The target is an archaeal polymerase beta nucleotidyltransferase domain-containing protein.

Target sequence: MSRSSPIYQKSIQNLKSLIFETLNEENVTVILFGSRARGDFSRVSDIDIGILPGKNFDRKKLIFLKEKTEDLNIPYTVDVVDLSRVSEVFRNKALREGVVWKE

Starting minibinder sequence: SLVEILREFGRDVTLQPDPATGDVVVTYVRPRGGLTVRVTFAVPEHIALLPPERADELRRFLSERGRIFARKALRRARRALRR

Predicted structure:
Amino acid sequence: MSRSSPIYQKSIQNLKSLIFETLNEENVTVILFGSRARGDFSRVSDIDIGILPGKNFDRKKLIFLKEKTEDLNIPYTVDVVDLSRVSEVFRNKALREGVVWKE
Amino acid sequence: SLVEILREFGRDVTLQPDPATGDVVVTYVRPRGGLTVRVTFAVPEHIALLPPERADELRRFLSERGRIFARKALRRARRALRR
Repeated sequence: MSRSSPIYQKSIQNLKSLIFETLNEENVTVILFGSRARGDFSRVSDIDIGILPGKNFDRKKLIFLKEKTEDLNIPYTVDVVDLSRVSEVFRNKALREGVVWKE
Repeated sequence: SLVEILREFGRDVTLQPDPATGDVVVTYVRPRGGLTVRVTFAVPEHIALLPPERADELRRFLSERGRIFARKALRRARRALRR
């Protein structure tokens, strides 16, 4: 298991719990996708969360989630990405490579 | 070295290597916003291992992450004082 680190696993568990609480009962797909291979020269996010809103998704909850992840006490940066507003190529890559956390 | 550069950012520098990922979790203390904050973040292995001739890249990474996590630490500290 390449991700057996207690610090990383506790961080992931805390983040996952926050997401489930914040997006409870929303029509939304949530995925975890790659972060360290993104190639952003000026910024490297450690954890990338993809949000794909469904019908009637309350977009105020996306803003709320971004704020709560900023406050989460973990030693990793989190980027919350609205996959409905990215390129099709980026979205398809994220969906193909990602791990589904919520549907 | 990573420790020497981190001392440019704050005091009480500690490093906790994570052998499972290669990350180094760094911690230091600095003044911010009228308080003293404890800044903690992970440094990926490929950044932690940058050679001395690329030290400016390491400083830029540490400066960006330091800013982000100092702001988070300050926000948490201020929230705790209001309870």

Every structure and binding outcome described here is computed, not measured.

Does changing the binder's glutamate 64 to alanine and arginine 79 to tyrosine improve its predicted affinity?

Prediction: No, affinity drops, so the starting design remains the parent, the best design so far. Both positions lie in the binder's third helix, where Glu64 has no steady target contact. Arg79 forms a salt bridge with target Asp71, which neutral tyrosine only grazes, so the lost charge pair is a likely cause.

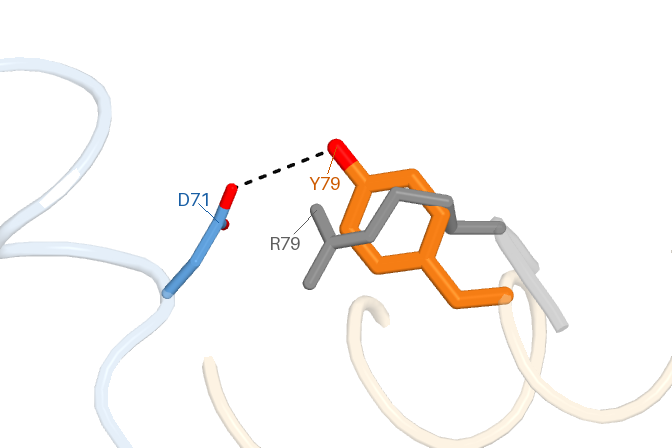
Arginine 79 to tyrosine beside target Asp71, with the old side chain gray, the new one orange and the target blue. In every panel, a dashed line is a polar contact in that particular model; the text counts only contacts that most of the models share.

Tighter or looser binding after changing aspartate 23 to asparagine and arginine 65 to leucine?

Prediction: Much looser, with no reliable placement on the target. In the parent, Asp23 on the second strand pairs with target Arg36, while Arg65 on the third helix pairs with target Asp46 and hydrogen-bonds to the Val44 backbone. Neither replacement can form a salt bridge.

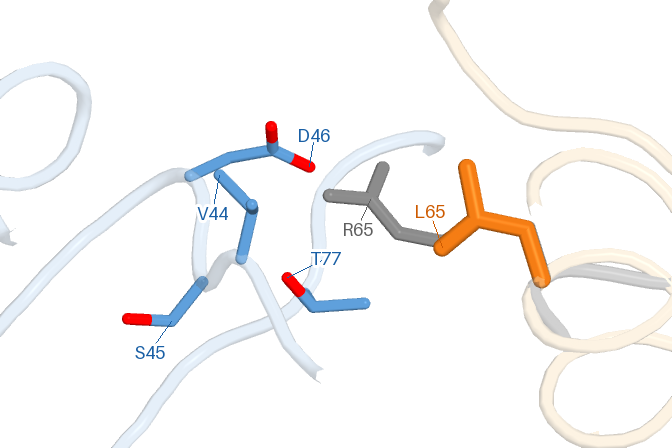
Arginine 65 to leucine on the parent's pose, near target Val44, Asp46 and Thr77.

Gain, loss or wash from glutamine 16 to proline, threonine 40 to methionine, alanine 42 to glutamate and arginine 76 to lysine?

Prediction: A large loss, leaving the pose uncertain. The parent's Ala42, on the third strand, bonds backbone to backbone with target Pro75 and rests against Tyr76. Glutamate may crowd that spot, though proline could also disrupt the first strand, and lysine could weaken the hydrogen bond to target Asn73.

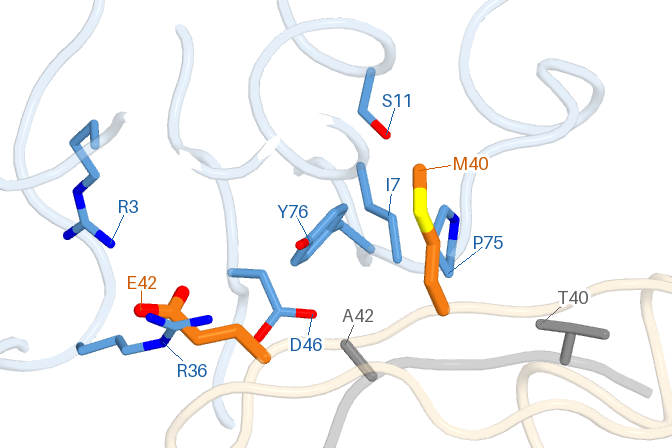
Alanine 42 to glutamate and threonine 40 to methionine on the parent's pose, near target Pro75 and Tyr76.

Is it harmful or helpful to change alanine 20 to isoleucine, arginine 32 to leucine, lysine 72 to arginine and arginine 82 to alanine?

Prediction: Helpful, and this candidate becomes the parent. The contacts do not explain why. Arg72 keeps lysine's hydrogen bond to the backbone of target Glu70, loop position 20 loses its contact with target Ser5, and positions 32 and 82 have no steady partner.

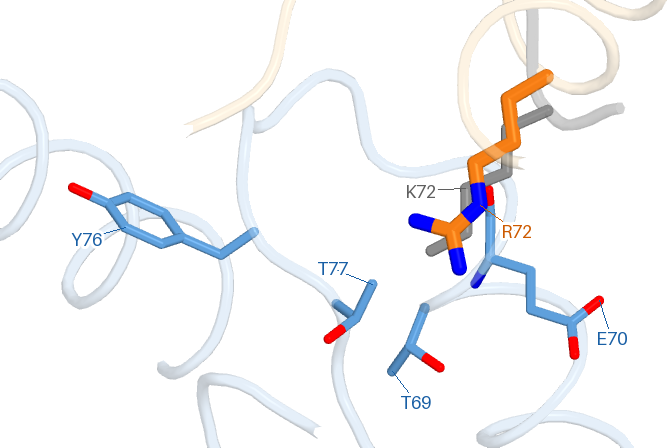
Lysine 72 to arginine near target Thr69, Glu70, Tyr76 and Thr77.

What is the expected outcome of aspartate 23 to glutamate and valine 25 to isoleucine?

Prediction: Likely improved, and both changes carry forward. Longer Glu23 trades the salt bridge with target Arg36 for hydrogen bonds to Ser5 and Tyr76, and lies against the Tyr76 ring. Ile25 still meets target Ile7, now with an extra carbon. Either change may improve the second strand's fit.

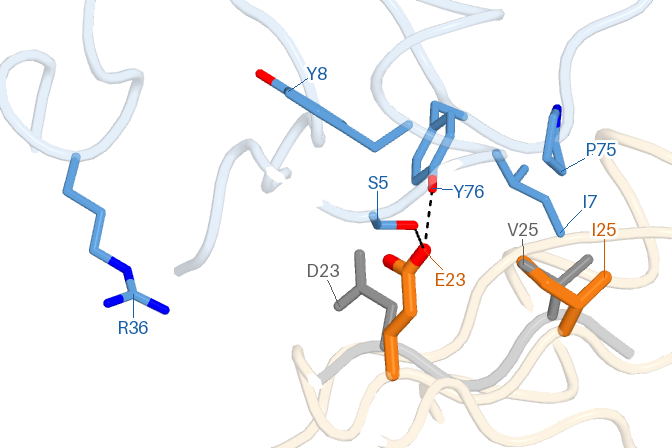
Aspartate 23 to glutamate and valine 25 to isoleucine near target Ser5, Ile7, Arg36 and Tyr76.

Does affinity improve with aspartate 18 to glutamate, phenylalanine 41 to tyrosine, phenylalanine 69 to tyrosine and arginine 79 to asparagine?

Prediction: No, it falls sharply, and no dependable pose emerges. The parent's Phe69, on the third helix, covers target Pro75, Tyr76 and Thr77, where an added hydroxyl may fit poorly. Asn79 also gives up the charge that pairs with target Asp71. The four effects cannot be separated.

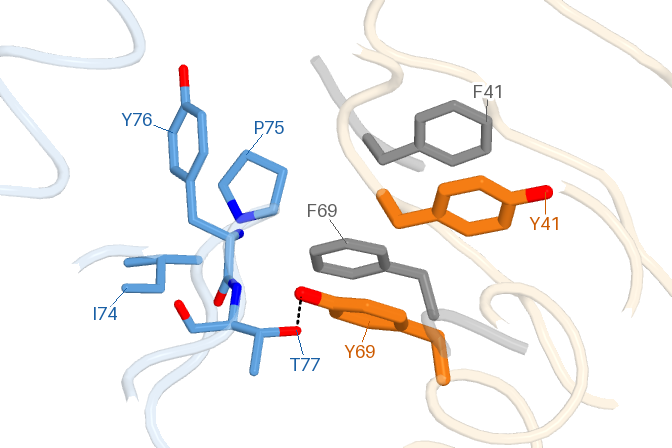
Phenylalanines 69 and 41 to tyrosine on the parent's pose, near target Ile74, Pro75, Tyr76 and Thr77.

Tighter or looser after threonine 21 to asparagine, threonine 40 to lysine, alanine 42 to lysine and arginine 65 to tyrosine?

Prediction: Far looser, in a different pose. Lys42 bonds to target Asn73 instead of Pro75, and Tyr65 lies against target Asn73, Ile74 and Pro75, with no salt bridge to Asp46. The new contacts apparently do not replace the old backbone pairing and charge pair.

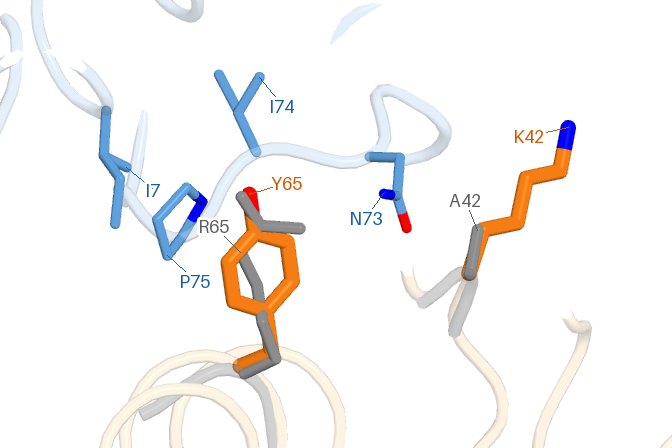
Arginine 65 to tyrosine and alanine 42 to lysine near target Asn73, Ile74 and Pro75, with the parent laid onto the new pose.

A quick check on aspartate 18 to tyrosine, glutamate 23 to aspartate, isoleucine 68 to leucine and arginine 72 to leucine: gain, loss or wash?

Prediction: A loss. Tyr18 spreads across target Ser5, Pro6 and Ile7, and Leu72 meets target Glu70. But Asp23 returns to target Arg36, giving up Ser5 and Tyr76, and Leu68 only brushes target Thr77. Added contact in one place need not offset losses elsewhere.

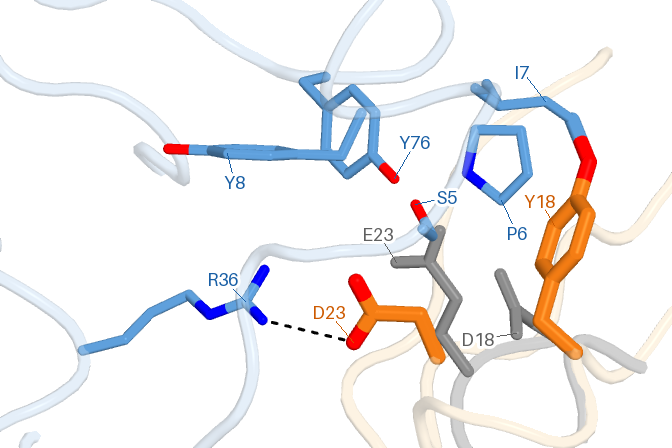
Glutamate 23 to aspartate and aspartate 18 to tyrosine near target Ser5, Pro6, Ile7, Arg36 and Tyr76.

Do aspartate 18 to arginine and phenylalanine 69 to leucine harm or help the complex?

Prediction: They harm it badly, and its arrangement becomes uncertain. Leucine is hydrophobic but lacks the flat ring that covers target Pro75, Tyr76 and Thr77, so shape may matter here. The charge reversal at position 18, beside target Ser5, could also be responsible.

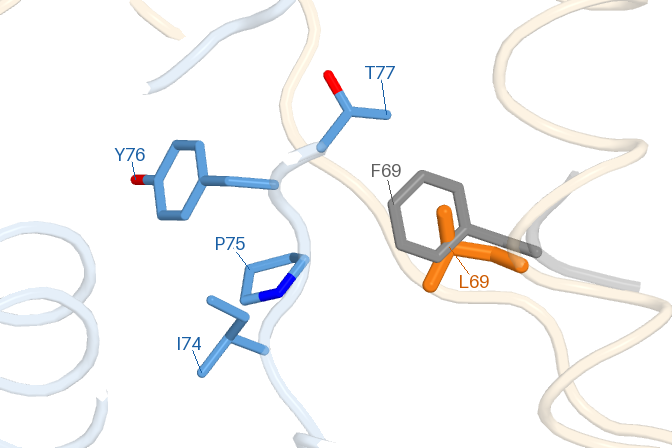
Phenylalanine 69 to leucine on the parent's pose, near target Ile74, Pro75, Tyr76 and Thr77.

Relative to the parent, what is expected from aspartate 18 to glutamate and glutamate 45 to proline?

Prediction: Likely improved binding, making this the new parent. On the first strand, Asp18 rests on target Ser5, whereas Glu18 reaches the backbone of target Ile7 and Tyr8, a good partner for a carboxylate. The pose shifts, bringing binder Pro19 and Ile20 onto target Pro6, although Arg65 loses its bond to target Val44. Pro45, in the second helix, only skims target Phe41 but may contribute by stiffening the binder.

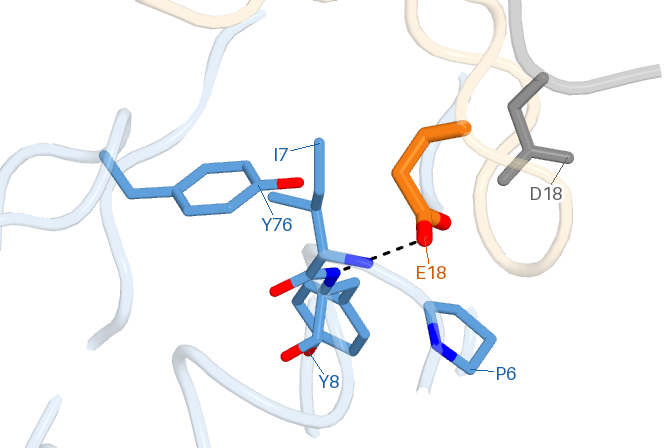
Aspartate 18 to glutamate near target Pro6, Ile7 and Tyr8, with the earlier binder laid onto the new pose.

Would glutamate 18 to aspartate and arginine 65 to valine improve affinity?

Prediction: No, it drops steeply. Shorter Asp18 falls back to target Ser5, and the adjoining binder loop leaves target Pro6 and Tyr8. Val65 cannot make the hydrogen bond that Arg65 now gives target Thr77. Lost reach at both positions plausibly matters.

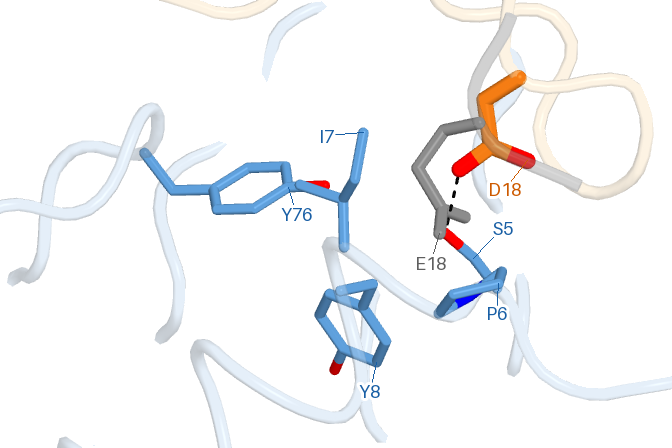
Glutamate 18 to aspartate near target Ser5, Pro6, Ile7 and Tyr8.

Is binding tighter or looser with alanine 42 to phenylalanine and arginine 76 to lysine?

Prediction: Much looser, without a trustworthy pose. A bulky ring may prevent the close backbone approach to target Pro75. Lysine keeps the charge at position 76 but lacks the broad guanidinium group with which arginine can engage target Asn73.

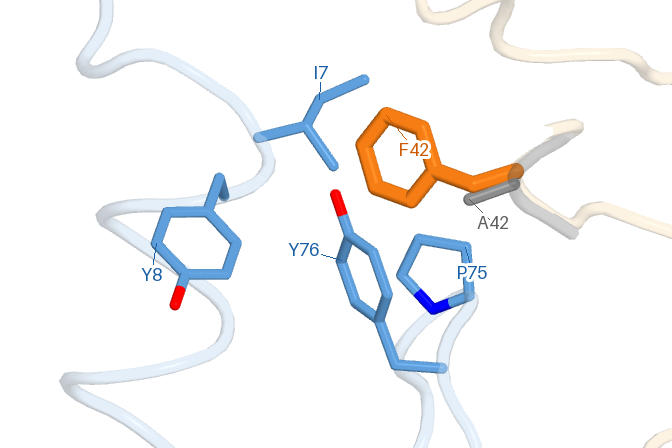
Alanine 42 to phenylalanine on the parent's pose, near target Ile7, Tyr8, Pro75 and Tyr76.

Gain, loss or wash for glutamate 23 to serine and phenylalanine 61 to tyrosine?

Prediction: A loss. In this parent, Glu23 engages both target Arg36 and Tyr76. Short, neutral serine holds neither, and binder Glu18 also loses its bonds to the target backbone. Position 61 has no steady contact either way, making serine the likelier cause.

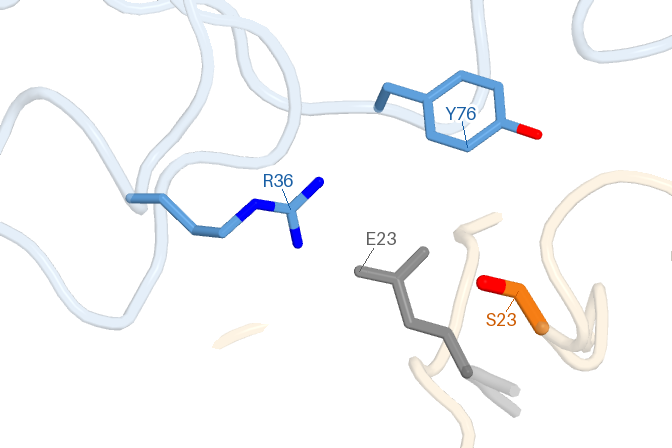
Glutamate 23 to serine near target Arg36 and Tyr76.

Are proline 44 to serine, isoleucine 47 to valine, arginine 65 to proline and arginine 76 to lysine harmful or helpful?

Prediction: Very harmful, with no convincing pose. Proline at 65 removes the hydrogen bond to target Thr77 and probably distorts the third helix. The parent's contacts from Pro44 to target Arg43 and from Arg76 to target Asn73 are also at risk.

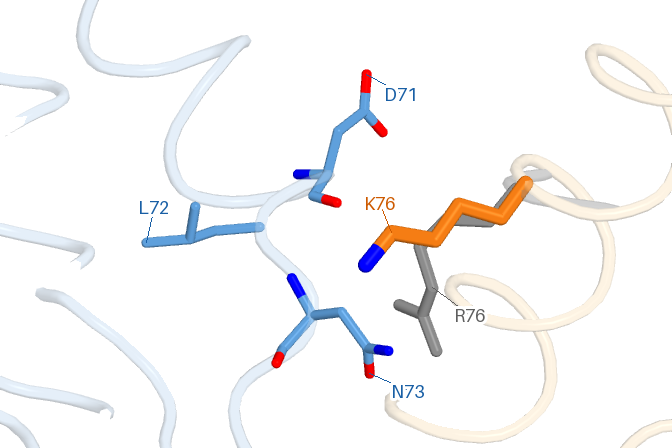
Arginine 76 to lysine on the parent's pose, near target Asp71, Leu72 and Asn73.

What outcome is expected from glutamate 18 to glutamine, isoleucine 25 to arginine, phenylalanine 61 to asparagine and arginine 65 to glutamine?

Prediction: Likely severely impaired binding, with the placement unresolved. Arg25 puts a charge where isoleucine meets hydrophobic target Ile7, and the glutamines remove charge from two hydrogen-bonding positions. Any of these could contribute.

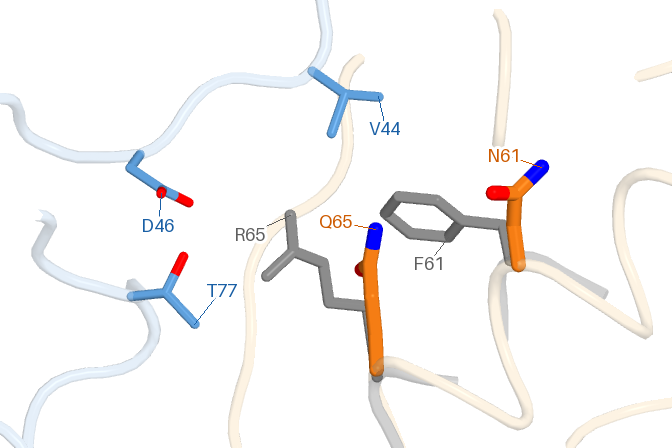
Arginine 65 to glutamine and phenylalanine 61 to asparagine on the parent's pose, near target Val44, Asp46 and Thr77.

Is affinity improved by glutamine 16 to glutamate, glutamate 18 to aspartate, glutamate 23 to aspartate and alanine 42 to arginine?

Prediction: No, it falls greatly, and the pose is unreliable. The aspartates keep their charge but may fall short of the target's Ile7 and Tyr8 backbone and Tyr76 side chain. Arg42 adds bulk where the two backbones meet.

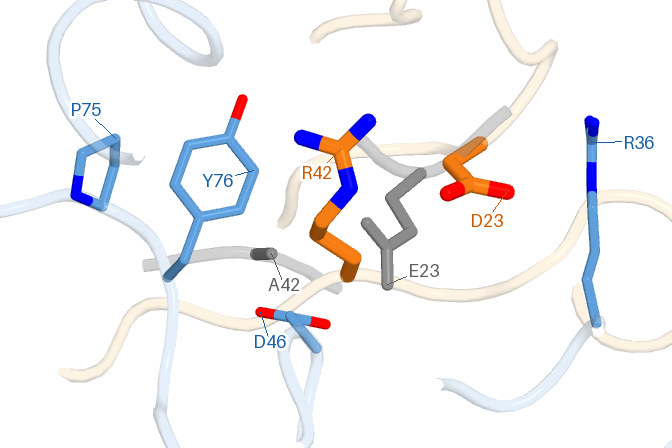
Alanine 42 to arginine and glutamate 23 to aspartate near target Arg36, Asp46, Pro75 and Tyr76.

Tighter or looser after proline 44 to valine and isoleucine 68 to threonine?

Prediction: Far looser, with no well-defined pose. Pro44 rests on target Arg43 and may hold its own loop in shape. Ile68 only grazes target Thr77, so a polar replacement might instead upset the binder's own packing. These light contacts alone do not explain so large a drop.

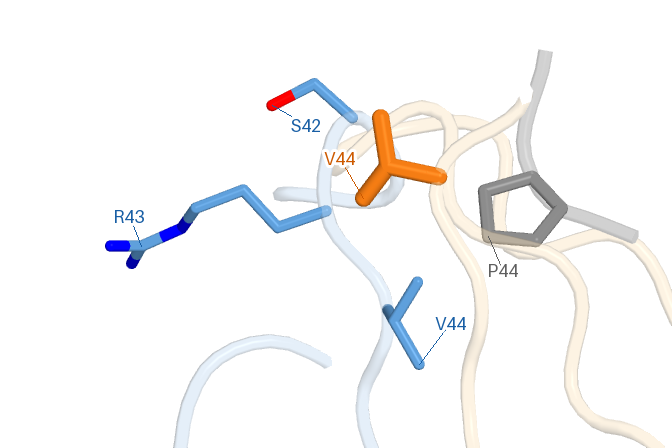
Proline 44 to valine on the parent's pose, near target Ser42, Arg43 and Val44.

The best design is the candidate that introduced Glu18 and Pro45, which also inherits Ile20, Glu23, Ile25, Leu32, Arg72 and Ala82. It has a confidently modelled interface and is predicted to bind far better than the start.

Final sequence: SLVEILREFGRDVTLQPEPITGEVIVTYVRPLGGLTVRVTFAVPPHIALLPPERADELRRFLSERGRIFARRALRRARRALAR

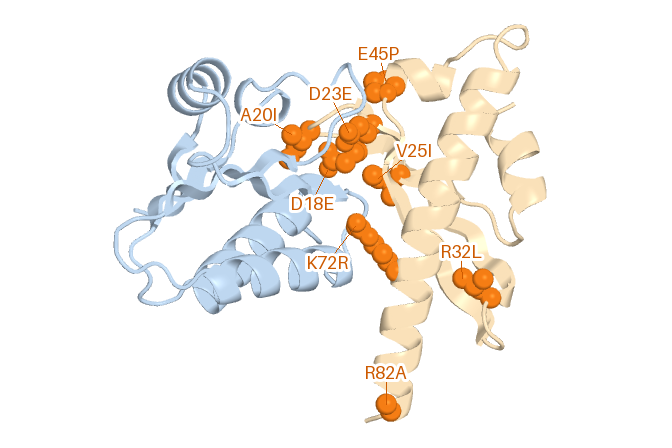
The final complex, with the target pale blue, the binder pale orange and the side chains that differ from the start as orange spheres.

The predictions favor a binder that fits closely around target Pro75, Tyr76 and Thr77, with small Ala42 pairing through its backbone and Phe69 supplying a flat, nonpolar ring. They favor long acidic side chains at binder positions 18 and 23, the first reaching the backbone of target Ile7 and Tyr8, the second reaching Arg36 and Tyr76. Hydrophobic binder residues complete this side, with Pro19 and Ile20 on target Pro6 and Ile25 on target Ile7, while Pro44 meets target Arg43. Along the third helix, the favored design uses arginines: Arg65 for target Thr77, Arg76 for Asn73, and Arg75 and Arg79 for Asp71.

The predictions argue against enlarging Ala42, shortening either glutamate, or replacing Pro44, Arg65, Phe69, Arg76 or Arg79. Every candidate combined changes, so these preferences are inferences, best supported at Ala42 and Arg65, where varied replacements all accompanied large predicted losses.